Antibody variants against acetone carboxylase

The target is acetone carboxylase, and the sequence used here may be a single domain of it. The site spans helix, strand and loop segments, mixing aromatic and aliphatic side chains with several lysines and arginines.

Target sequence: MSDVDVCSAKGCSAPATRALLWNNPRLHTPERRKAWLACPDHQGSLGSFLGSRGFLKDDVEHESGADHTV

Starting antibody Fv, with heavy and light variable domains: VH: QVQLVQSGAEVKKPGASVKVSCKASGYNFERERMNWVRQATGQGLEWMGWIFPLVDDTGYAQKFQGRVTMTRNTSISTAYMELSSLRSEDTAVYYCARPLDYSVGWAFGYWGQGTTVTVSS VL: QSVLTQPPSVSAAPGQKVTISCSGSSSNIGVFFVSWYQQLPGTAPKLLIYDNNKRPSGIPDRFSGSKSGTSATLGITGLQTGDEADYYCGTNDSSDHDAFVFGGGTKLTVL

Predicted starting complex, target first:
């Protein structure tokens, strides 16, 4: 059995390989970072959603168990 | 036109659970957070939490942590709020509410009609 | 008990002006936008003001909002009997949890 973090996209159970770090200034103080985890299939769509709104702050490699939030 | 239509009134006994639905139309359901707000008779508004349908991301008010679960079914544009271990103090009108725009954050511009939940022995 | 404090009630005569205060702290009003809601008896709340001072479409300009420091104010001029309602402020409560909070509410009576 494996302890694998899965993609955040609705209904996806694929292993996450990326963490999309984001901040919405209407919801968060400037230093706050939230993370959505993405598999290769959903990295583009989740990243575009955040990026087109100016929320995306970084896109980093994710390894199981890492905590990217601040 | 954005519409939020909620399920009908519920009567429950203490210790039971209730699941209220909120069917959305007139916008891209996946792209806006859905919030839940309740109001006991003669009391103020109380925010319970949100779900973002695009991802499995939720946030719950501390008071309800462990008792509330917010879910959705995107194929029918419906959000759900389930409250467990009901007490008489949970008797309230429950509303779903959506921000005016996701970029505006917490300004709840659209509201469901409300669902009355009565918890009585 | 809400962390956002509003007076429990206010009253004024038709045609007059009233203000409703909402007092918070540096962890909420001091850093986040404030919204205001009207709730007529037996109805769902309605958004009156967002982003401290902006009106959604359909809200007349006799409703206004402002924010200074850790306090926000809703102003209503030209009071009408139909303005009799409960009024709530709301804002983010904590950045760590993406949480929202309403004020305790203010009952406006038009005499």
């Amino acid at each position: 059995m494996s302890d694998v973090d899965v993609c955040s996209a609705k209904g996806c159970s694929a292993p996450a390989t990326r963490a999309l770090l984001w901040n919405n200034p209407r919801l968060h103080t400037p230093e706050r970072r939230k993370a959505w985890l993405a598999c290769p299939d959903h990295q583009g769509s989740l990243g575009s959603f955040l990026g087109s709104r100016g929320f995306l702050k970084d896109d980093v490699e994710h390894e199981s168990g890492a905590d990217h939030t601040v | 036109q954005v519409q939020l239509v909620q399920s009908g009134a519920e009567v429950k006994k203490p210790g039971a659970s209730v699941k209220v639905s909120c069917k959305a139309s007139g916008y891209n359901f996946e792209r806006e957070r859905m919030n839940w707000v309740r109001q006991a008779t003669g009391q103020g508004l109380e925010w319970m939490g949100w779900i973002f349908p695009l991802v499995d991301d939720t946030g719950y008010a501390q008071k309800f942590q462990g008792r509330v679960t917010m879910t959705r079914n995107t194929s029918i544009s419906t959000a759900y709020m389930e409250l467990s271990s009901l007490r008489s103090e949970d008797t309230a009108v429950y509303y779903c509410a959506r921000p005016l725009d996701y970029s505006v954050g917490w300004a709840f511009g659209y509201w469901g009609q409300g669902t009355t939940v009565t918890v009585s022995s | 008990q809400s962390v956002l404090t509003q007076p429990p009630s206010v009253s004024a005569a038709p045609g007059q002006k009233v203000t409703i205060s909402c007092s918070g702290s540096s962890s909420n009003i001091g850093v986040f936008f404030v919204s205001w809601y009207q709730q007529l008896p037996g109805t769902a709340p309605k958004l009156l003001i967002y982003d401290n001072n902006k009106r959604p479409s359909g809200i007349p300009d006799r409703f206004s909002g402002s924010k200074s420091g850790t306090s926000a104010t809703l102003g209503i001029t030209g009071l009408q009997t139909g303005d009799e309602a409960d009024y709530y402020c709301g804002t983010n409560d904590s950045s760590d949890h993406d949480a929202f909070v309403f004020g305790g509410g203010t009952k406006l009576t038009v005499l």

All structures and effects described here come from computational prediction, and none is measured. Numbering runs sequentially along each chain and follows no antibody scheme. Antibody residues are marked heavy or light, and all others belong to the target. Each mutant is made from and compared with the baseline, the best design up to that point.

Is binding preserved with heavy p.Asp56Ser and light p.Phe33Tyr? Heavy Asp56 in CDR-H2 shares a backbone hydrogen bond with target Ser8, and light Phe33 in CDR-L1 rests against target Arg26.

No, predicted binding is greatly reduced, with no reliable pose, and the starting design remains the baseline. Serine could make the same backbone bond and tyrosine keeps the ring, so the contacts do not explain the loss.

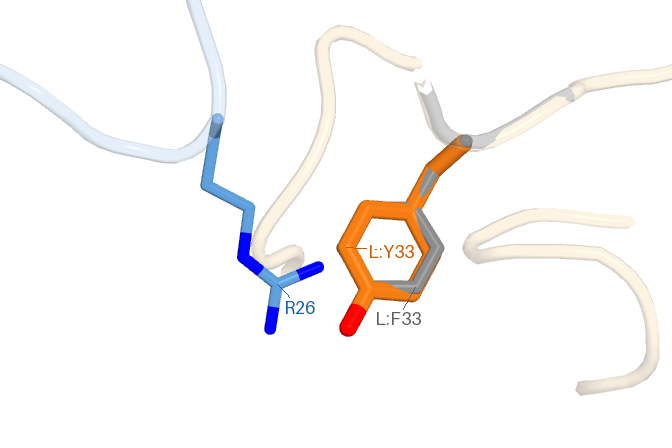
Light p.Phe33Tyr beside target Arg26, overlaid on the baseline pose, with the old side chain gray, the new one orange and target residues blue. In every panel, a dashed line is a polar contact in that particular model; some don't hold up in repeat predictions, and the text doesn't count them.

Tighter or looser binding after heavy p.Arg31Asp and heavy p.Tyr102Gly? Heavy Arg31 in CDR-H1 touches target Phe49 and lies near the like charge of Arg53, while heavy Tyr102 in CDR-H3 leans on target Phe55.

Much looser, by prediction, and the pair is dropped. No dependable complex emerges. An aspartate near an arginine looks attractive, but shortening one side chain and removing the other may sacrifice too much packing, and glycine may also make CDR-H3 floppier.

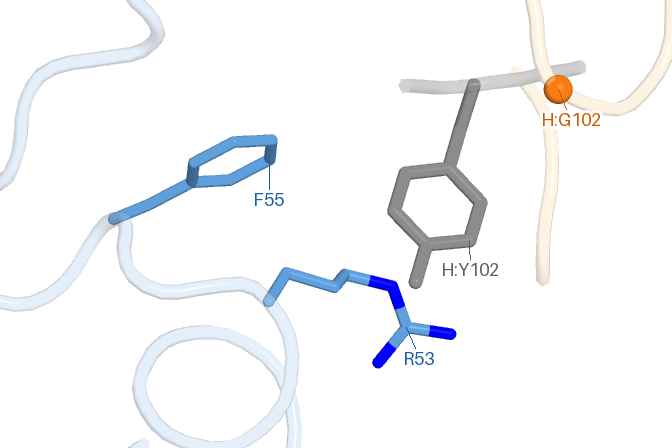
Heavy p.Tyr102Gly overlaid on the baseline pose, with target Arg53 and Phe55.

How do heavy p.Arg31Asp and heavy p.Val55Phe affect recognition of the target? Heavy Arg31 again starts beside target Phe49 and Arg53, and heavy Val55 in CDR-H2 sits against target Ser8 and Trp36.

Modelled recognition suffers badly, leaving the antibody's placement uncertain and the baseline unchanged. Phenylalanine may be too bulky for the valine's space. This mutant and the previous one share heavy Asp31, which makes it a suspect, but neither tests it alone.

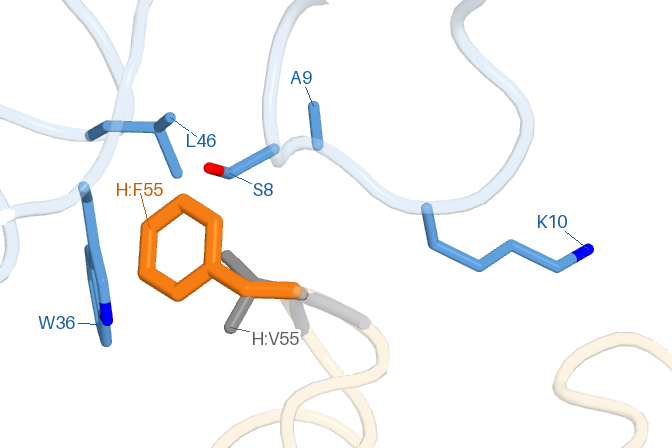
Heavy p.Val55Phe overlaid on the baseline pose, with target Ser8, Ala9, Lys10, Trp36 and Leu46.

Is binding preserved with heavy p.Arg33Tyr and light p.His97Asp? Heavy Arg33 in CDR-H1 contacts target Leu27, whereas light His97 in CDR-L3 has no consistent partner.

Preserved and improved, in the prediction, so both replacements enter the baseline. Light Asp97 forms a salt bridge with target Arg32, and heavy Tyr33 just grazes target Trp22. Light Asn92 trades its hydrogen bond to the Leu27 backbone for packing against that residue, while heavy Leu54 loses touch with Trp36 and light Phe32 with Thr29. Removing a positive charge and adding a negative one probably suits this basic site, although the two contributions cannot be separated.

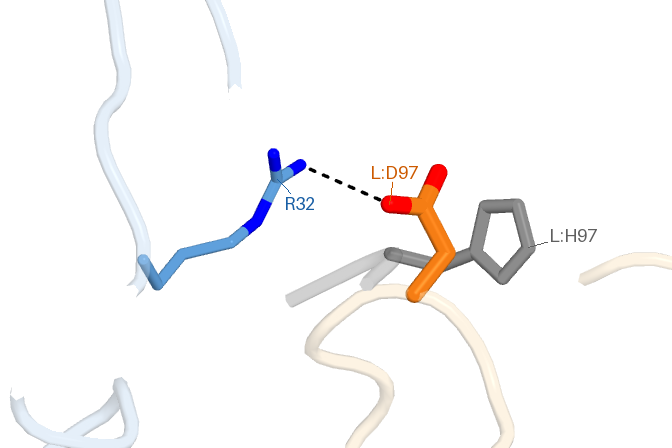
Light p.His97Asp with target Arg32.

Tighter or looser after light p.Phe32Leu and light p.Ser94Glu? Light Phe32 in CDR-L1 lies against target Leu27 and His28, and light Ser94 in CDR-L3 only brushes target Thr29.

Neither, really: computed binding is about the same, and the baseline stands. Light Glu94 packs against Thr29, hydrogen bonds to its backbone and forms a salt bridge with Arg32, while light Leu32 keeps Leu27 but loses His28. Elsewhere, heavy Arg31 gains a backbone hydrogen bond to Arg53, heavy Leu54 regains Trp36, and light Asn92 leaves Leu27. The new polar contacts may simply offset the loss of the ring.

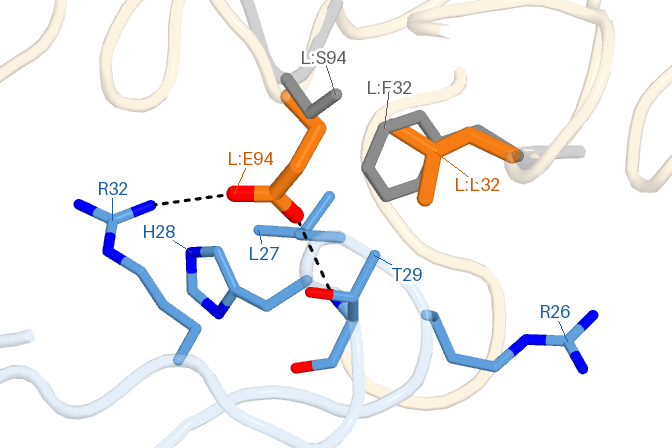
Light p.Phe32Leu and light p.Ser94Glu with target Arg26, Leu27, His28, Thr29 and Arg32.

What happens to recognition with heavy p.Phe52Trp and light p.Ser94Leu? Heavy Phe52 in CDR-H2 nestles against target Trp36 and Phe49, and light Ser94 has its faint contact with target Thr29.

Recognition is predicted to suffer severely, with no convincing bound arrangement, and neither replacement is kept. Tryptophan may overcrowd the target's aromatic patch, or leucine may be poorly suited to the polar surroundings of Thr29.

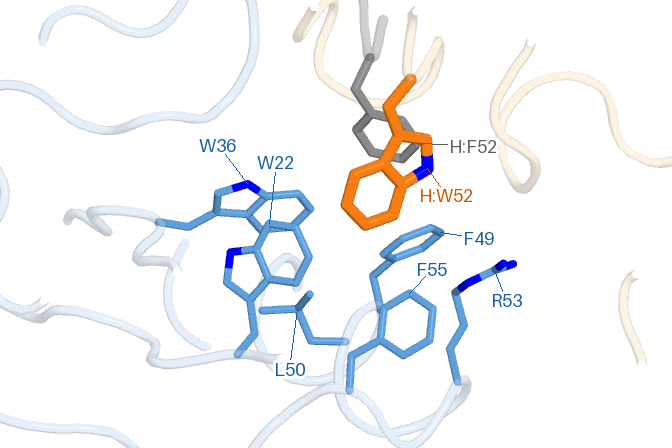
Heavy p.Phe52Trp with target Trp22, Trp36, Phe49, Leu50, Arg53 and Phe55.

Is binding preserved in the light p.Asp51Pro mutant? Light Asp51 in CDR-L2 forms a salt bridge with target Arg26.

No, expected binding falls sharply, the pose becomes unreliable, and the aspartate stays. Proline has no charge to pair with Arg26, and it also constrains the backbone. The salt bridge probably matters, though a distorted loop could contribute to the loss.

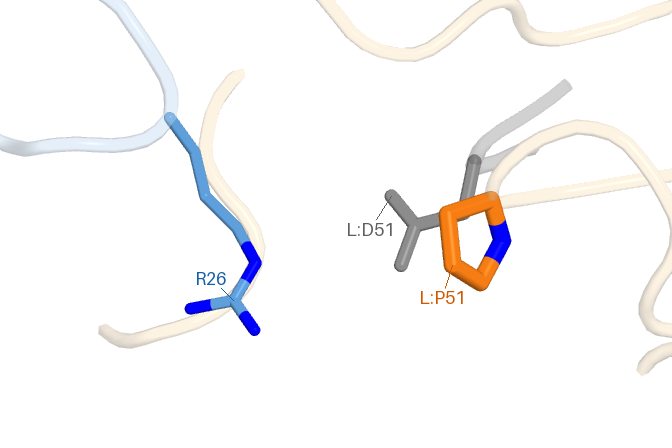
Light p.Asp51Pro with target Arg26.

Tighter or looser after heavy p.Leu54Tyr? In the baseline, heavy Leu54 in CDR-H2 touches target Phe49, and its backbone hydrogen bonds to that of target Lys10.

Tighter, as modelled, and this mutant becomes the baseline. Heavy Tyr54 spreads across target Trp36, Leu46 and Phe49. The backbone bond disappears, but Lys10 gains a salt bridge with heavy Glu30. The broad ring likely covers this hydrophobic surface more fully than leucine does.

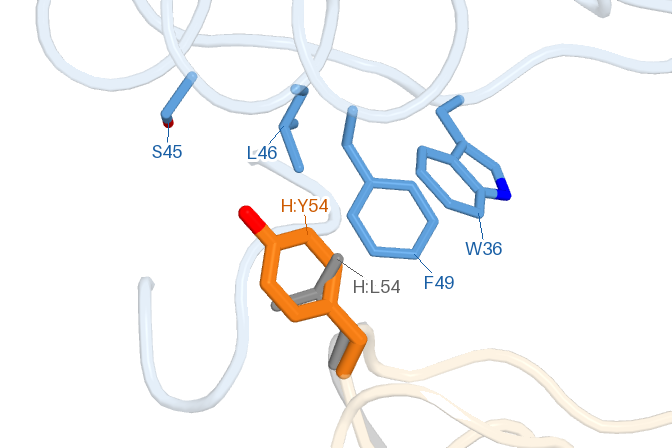
Heavy p.Leu54Tyr with target Trp36, Ser45, Leu46 and Phe49.

How well is the target recognised after heavy p.Tyr54Lys and light p.Phe32Tyr? Heavy Tyr54 covers target Trp36, Leu46 and Phe49, and light Phe32 meets target Leu27 and His28.

Predicted recognition is far poorer, with no trustworthy complex, so the baseline holds. A plausible cause is that lysine puts a charge on a hydrophobic patch within an already basic site. An effect of the added hydroxyl on light Tyr32 cannot be excluded.

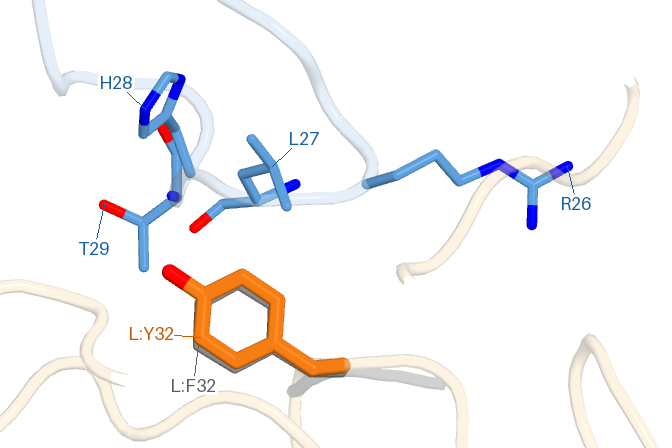
Light p.Phe32Tyr overlaid on the baseline pose, with target Arg26, Leu27, His28 and Thr29.

Is binding preserved with light p.Phe33Tyr alone? Light Phe33 still rests against target Arg26.

Yes, predicted binding is essentially preserved, and the baseline is left as it is. Light Tyr33 meets Arg26 just as phenylalanine does, suggesting that the ring makes the contact and the hydroxyl adds little. This turns suspicion for the first mutant toward heavy p.Asp56Ser, although the background differs.

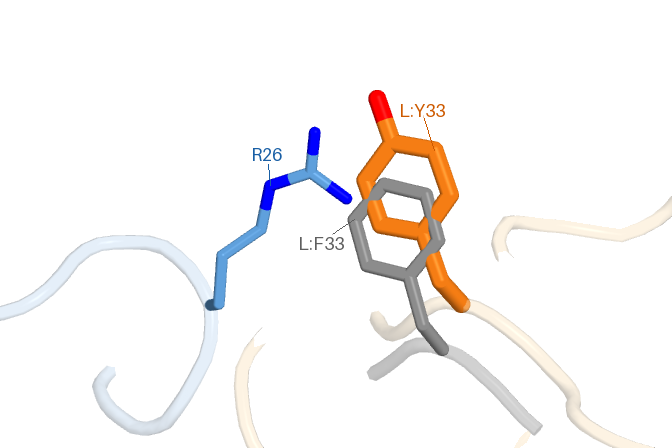
Light p.Phe33Tyr with target Arg26.

Tighter or looser after heavy p.Tyr54Glu and heavy p.Trp106Phe? Heavy Tyr54 lies over target Trp36, Leu46 and Phe49, and heavy Trp106 in CDR-H3 presses on target Leu27.

Far looser, according to the prediction, which cannot place the antibody with confidence. Both replacements are discarded. Charges of either sign at heavy position 54 have now accompanied large losses, consistent with a preference for hydrophobic packing there. The smaller ring of heavy Phe106 may also cover Leu27 less well.

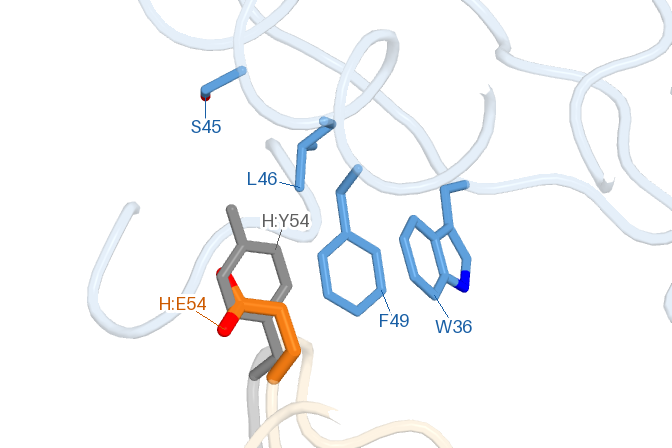
Heavy p.Tyr54Glu with target Trp36, Ser45, Leu46 and Phe49.

What does heavy p.Phe52Leu do to recognition? Heavy Phe52 contacts target Trp36 and Phe49, as does its neighbour heavy Tyr54.

Computed recognition improves, and the leucine joins the baseline. Heavy Leu52 keeps both aromatic partners, while heavy Asp56 loses its backbone hydrogen bond with target Ser8. These contacts do not account for the gain, though a smaller side chain may fit more comfortably beside heavy Tyr54.

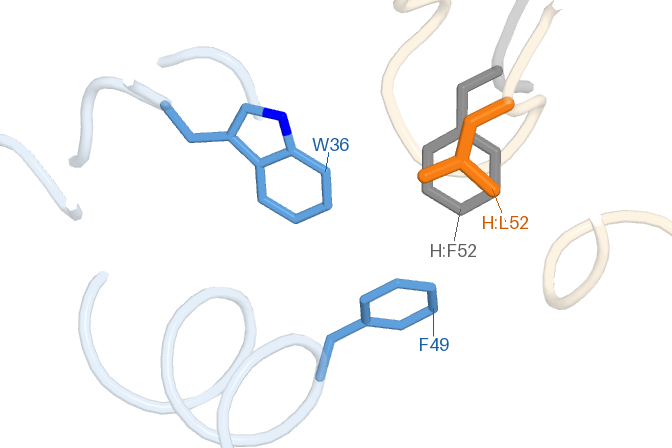
Heavy p.Phe52Leu with target Trp36 and Phe49.

Is binding preserved with heavy p.Val55Glu and light p.Asp98Asn? Heavy Val55 touches target Ser8 and Trp36, and light Asp98 in CDR-L3 now sits against target Leu27 and His28.

No, modelled binding is much reduced, no clear pose is found, and the baseline is retained. Placing glutamate against Trp36 could cost the charge its surrounding water, while asparagine removes a negative charge near a basic stretch of the target. Either or both may be responsible.

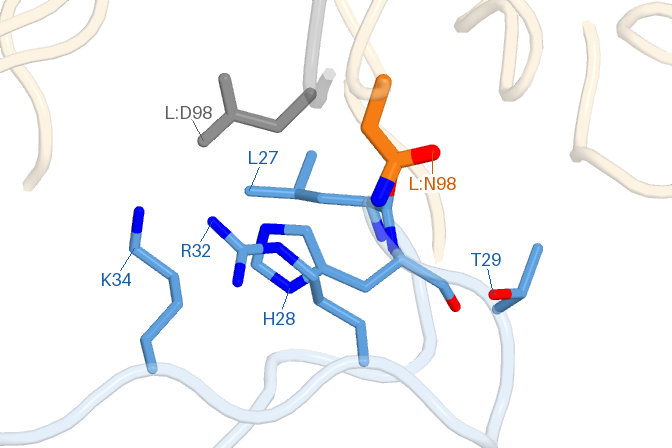
Light p.Asp98Asn overlaid on the baseline pose, with target Leu27, His28, Thr29, Arg32 and Lys34.

Tighter or looser after light p.Phe32Trp and light p.Phe33Tyr? Light Phe32 now reaches target Arg26, Leu27 and His28, and light Phe33 lies alongside Arg26.

Tighter, by prediction, and both replacements are carried forward. The new rings keep the same partners. Heavy Tyr33 gains a hydrogen bond to target Asn24, and light Asn92 loses its contact with Leu27. Because light p.Phe33Tyr alone makes little difference on an earlier baseline, the larger surface of tryptophan is the likelier cause, though the pair may act together.

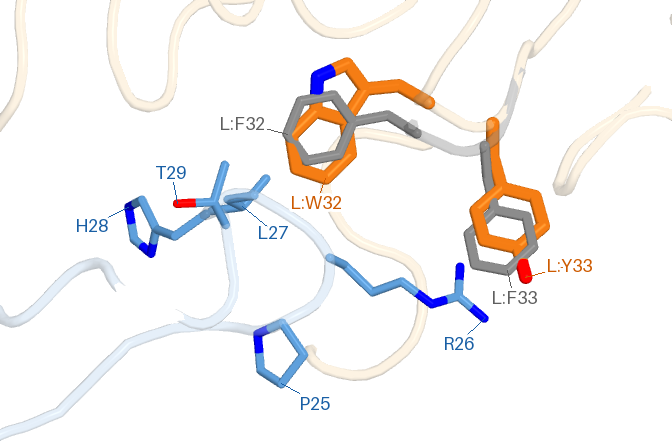
Light p.Phe32Trp and light p.Phe33Tyr with target Pro25, Arg26, Leu27, His28 and Thr29.

How does recognition respond to heavy p.Arg31Gly? Heavy Arg31 still leans on target Phe49, close to the positive charge of target Arg53.

Predicted recognition looks essentially the same, so the arginine remains. Heavy Gly31 gives up the Phe49 contact and makes a backbone hydrogen bond to Arg53. That bond and the relief of charge repulsion may balance the lost packing.

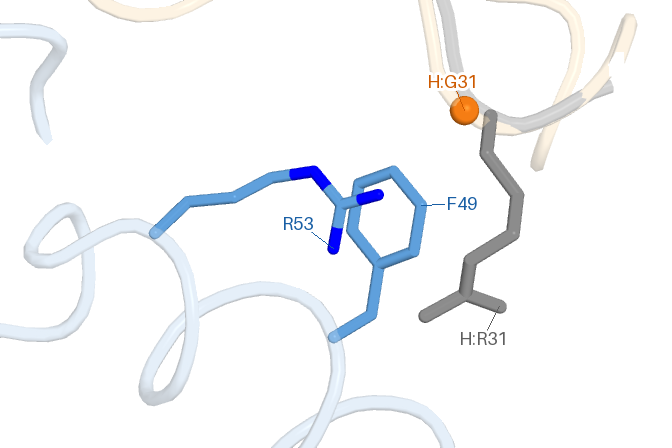
Heavy p.Arg31Gly with target Phe49 and Arg53.

The best design overall carries heavy p.Arg33Tyr, p.Phe52Leu and p.Leu54Tyr, together with light p.Phe32Trp, p.Phe33Tyr and p.His97Asp. It is predicted to bind far better than the starting antibody, and its interface is modelled with confidence.

Its sequence: VH: QVQLVQSGAEVKKPGASVKVSCKASGYNFEREYMNWVRQATGQGLEWMGWILPYVDDTGYAQKFQGRVTMTRNTSISTAYMELSSLRSEDTAVYYCARPLDYSVGWAFGYWGQGTTVTVSS VL: QSVLTQPPSVSAAPGQKVTISCSGSSSNIGVWYVSWYQQLPGTAPKLLIYDNNKRPSGIPDRFSGSKSGTSATLGITGLQTGDEADYYCGTNDSSDDDAFVFGGGTKLTVL

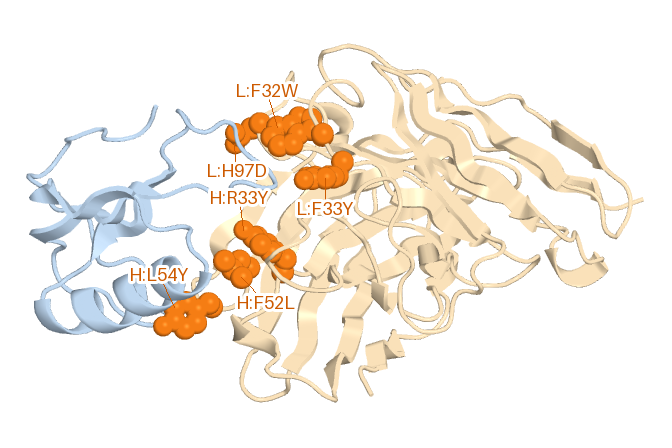
The whole final complex, with the target pale blue, the antibody pale orange and the side chains that differ from the start as orange spheres.

The predictions favor a binder that covers target Trp36, Leu46 and Phe49 with uncharged side chains of suitable size. In CDR-H2, tyrosine is preferred to leucine at heavy position 54 and leucine to phenylalanine at heavy position 52, each shown by a single replacement. Heavy Val55 and a hydrogen bond from heavy Asp57 complete the contacts with Trp36, while heavy Tyr102 covers target Arg53 and Phe55.

Along the target loop from Asn24 to His28, they favor aromatic residues: light Trp32 and Tyr33, and heavy Tyr33 and Trp106. Acidic residues suit positions where they meet a specific positive partner, as light Asp51 does with target Arg26, light Asp97 with Arg32 and heavy Glu30 with Lys10. Heavy position 31 can do without its side chain.

The clearest thing to avoid is proline in place of light Asp51. With less certainty, since the evidence comes from paired replacements, the predictions also argue against charge at heavy positions 54 and 55, extra bulk at heavy positions 52 and 55, aspartate at heavy position 31, shrinking the CDR-H3 aromatics, and neutralising heavy Asp56 or light Asp98.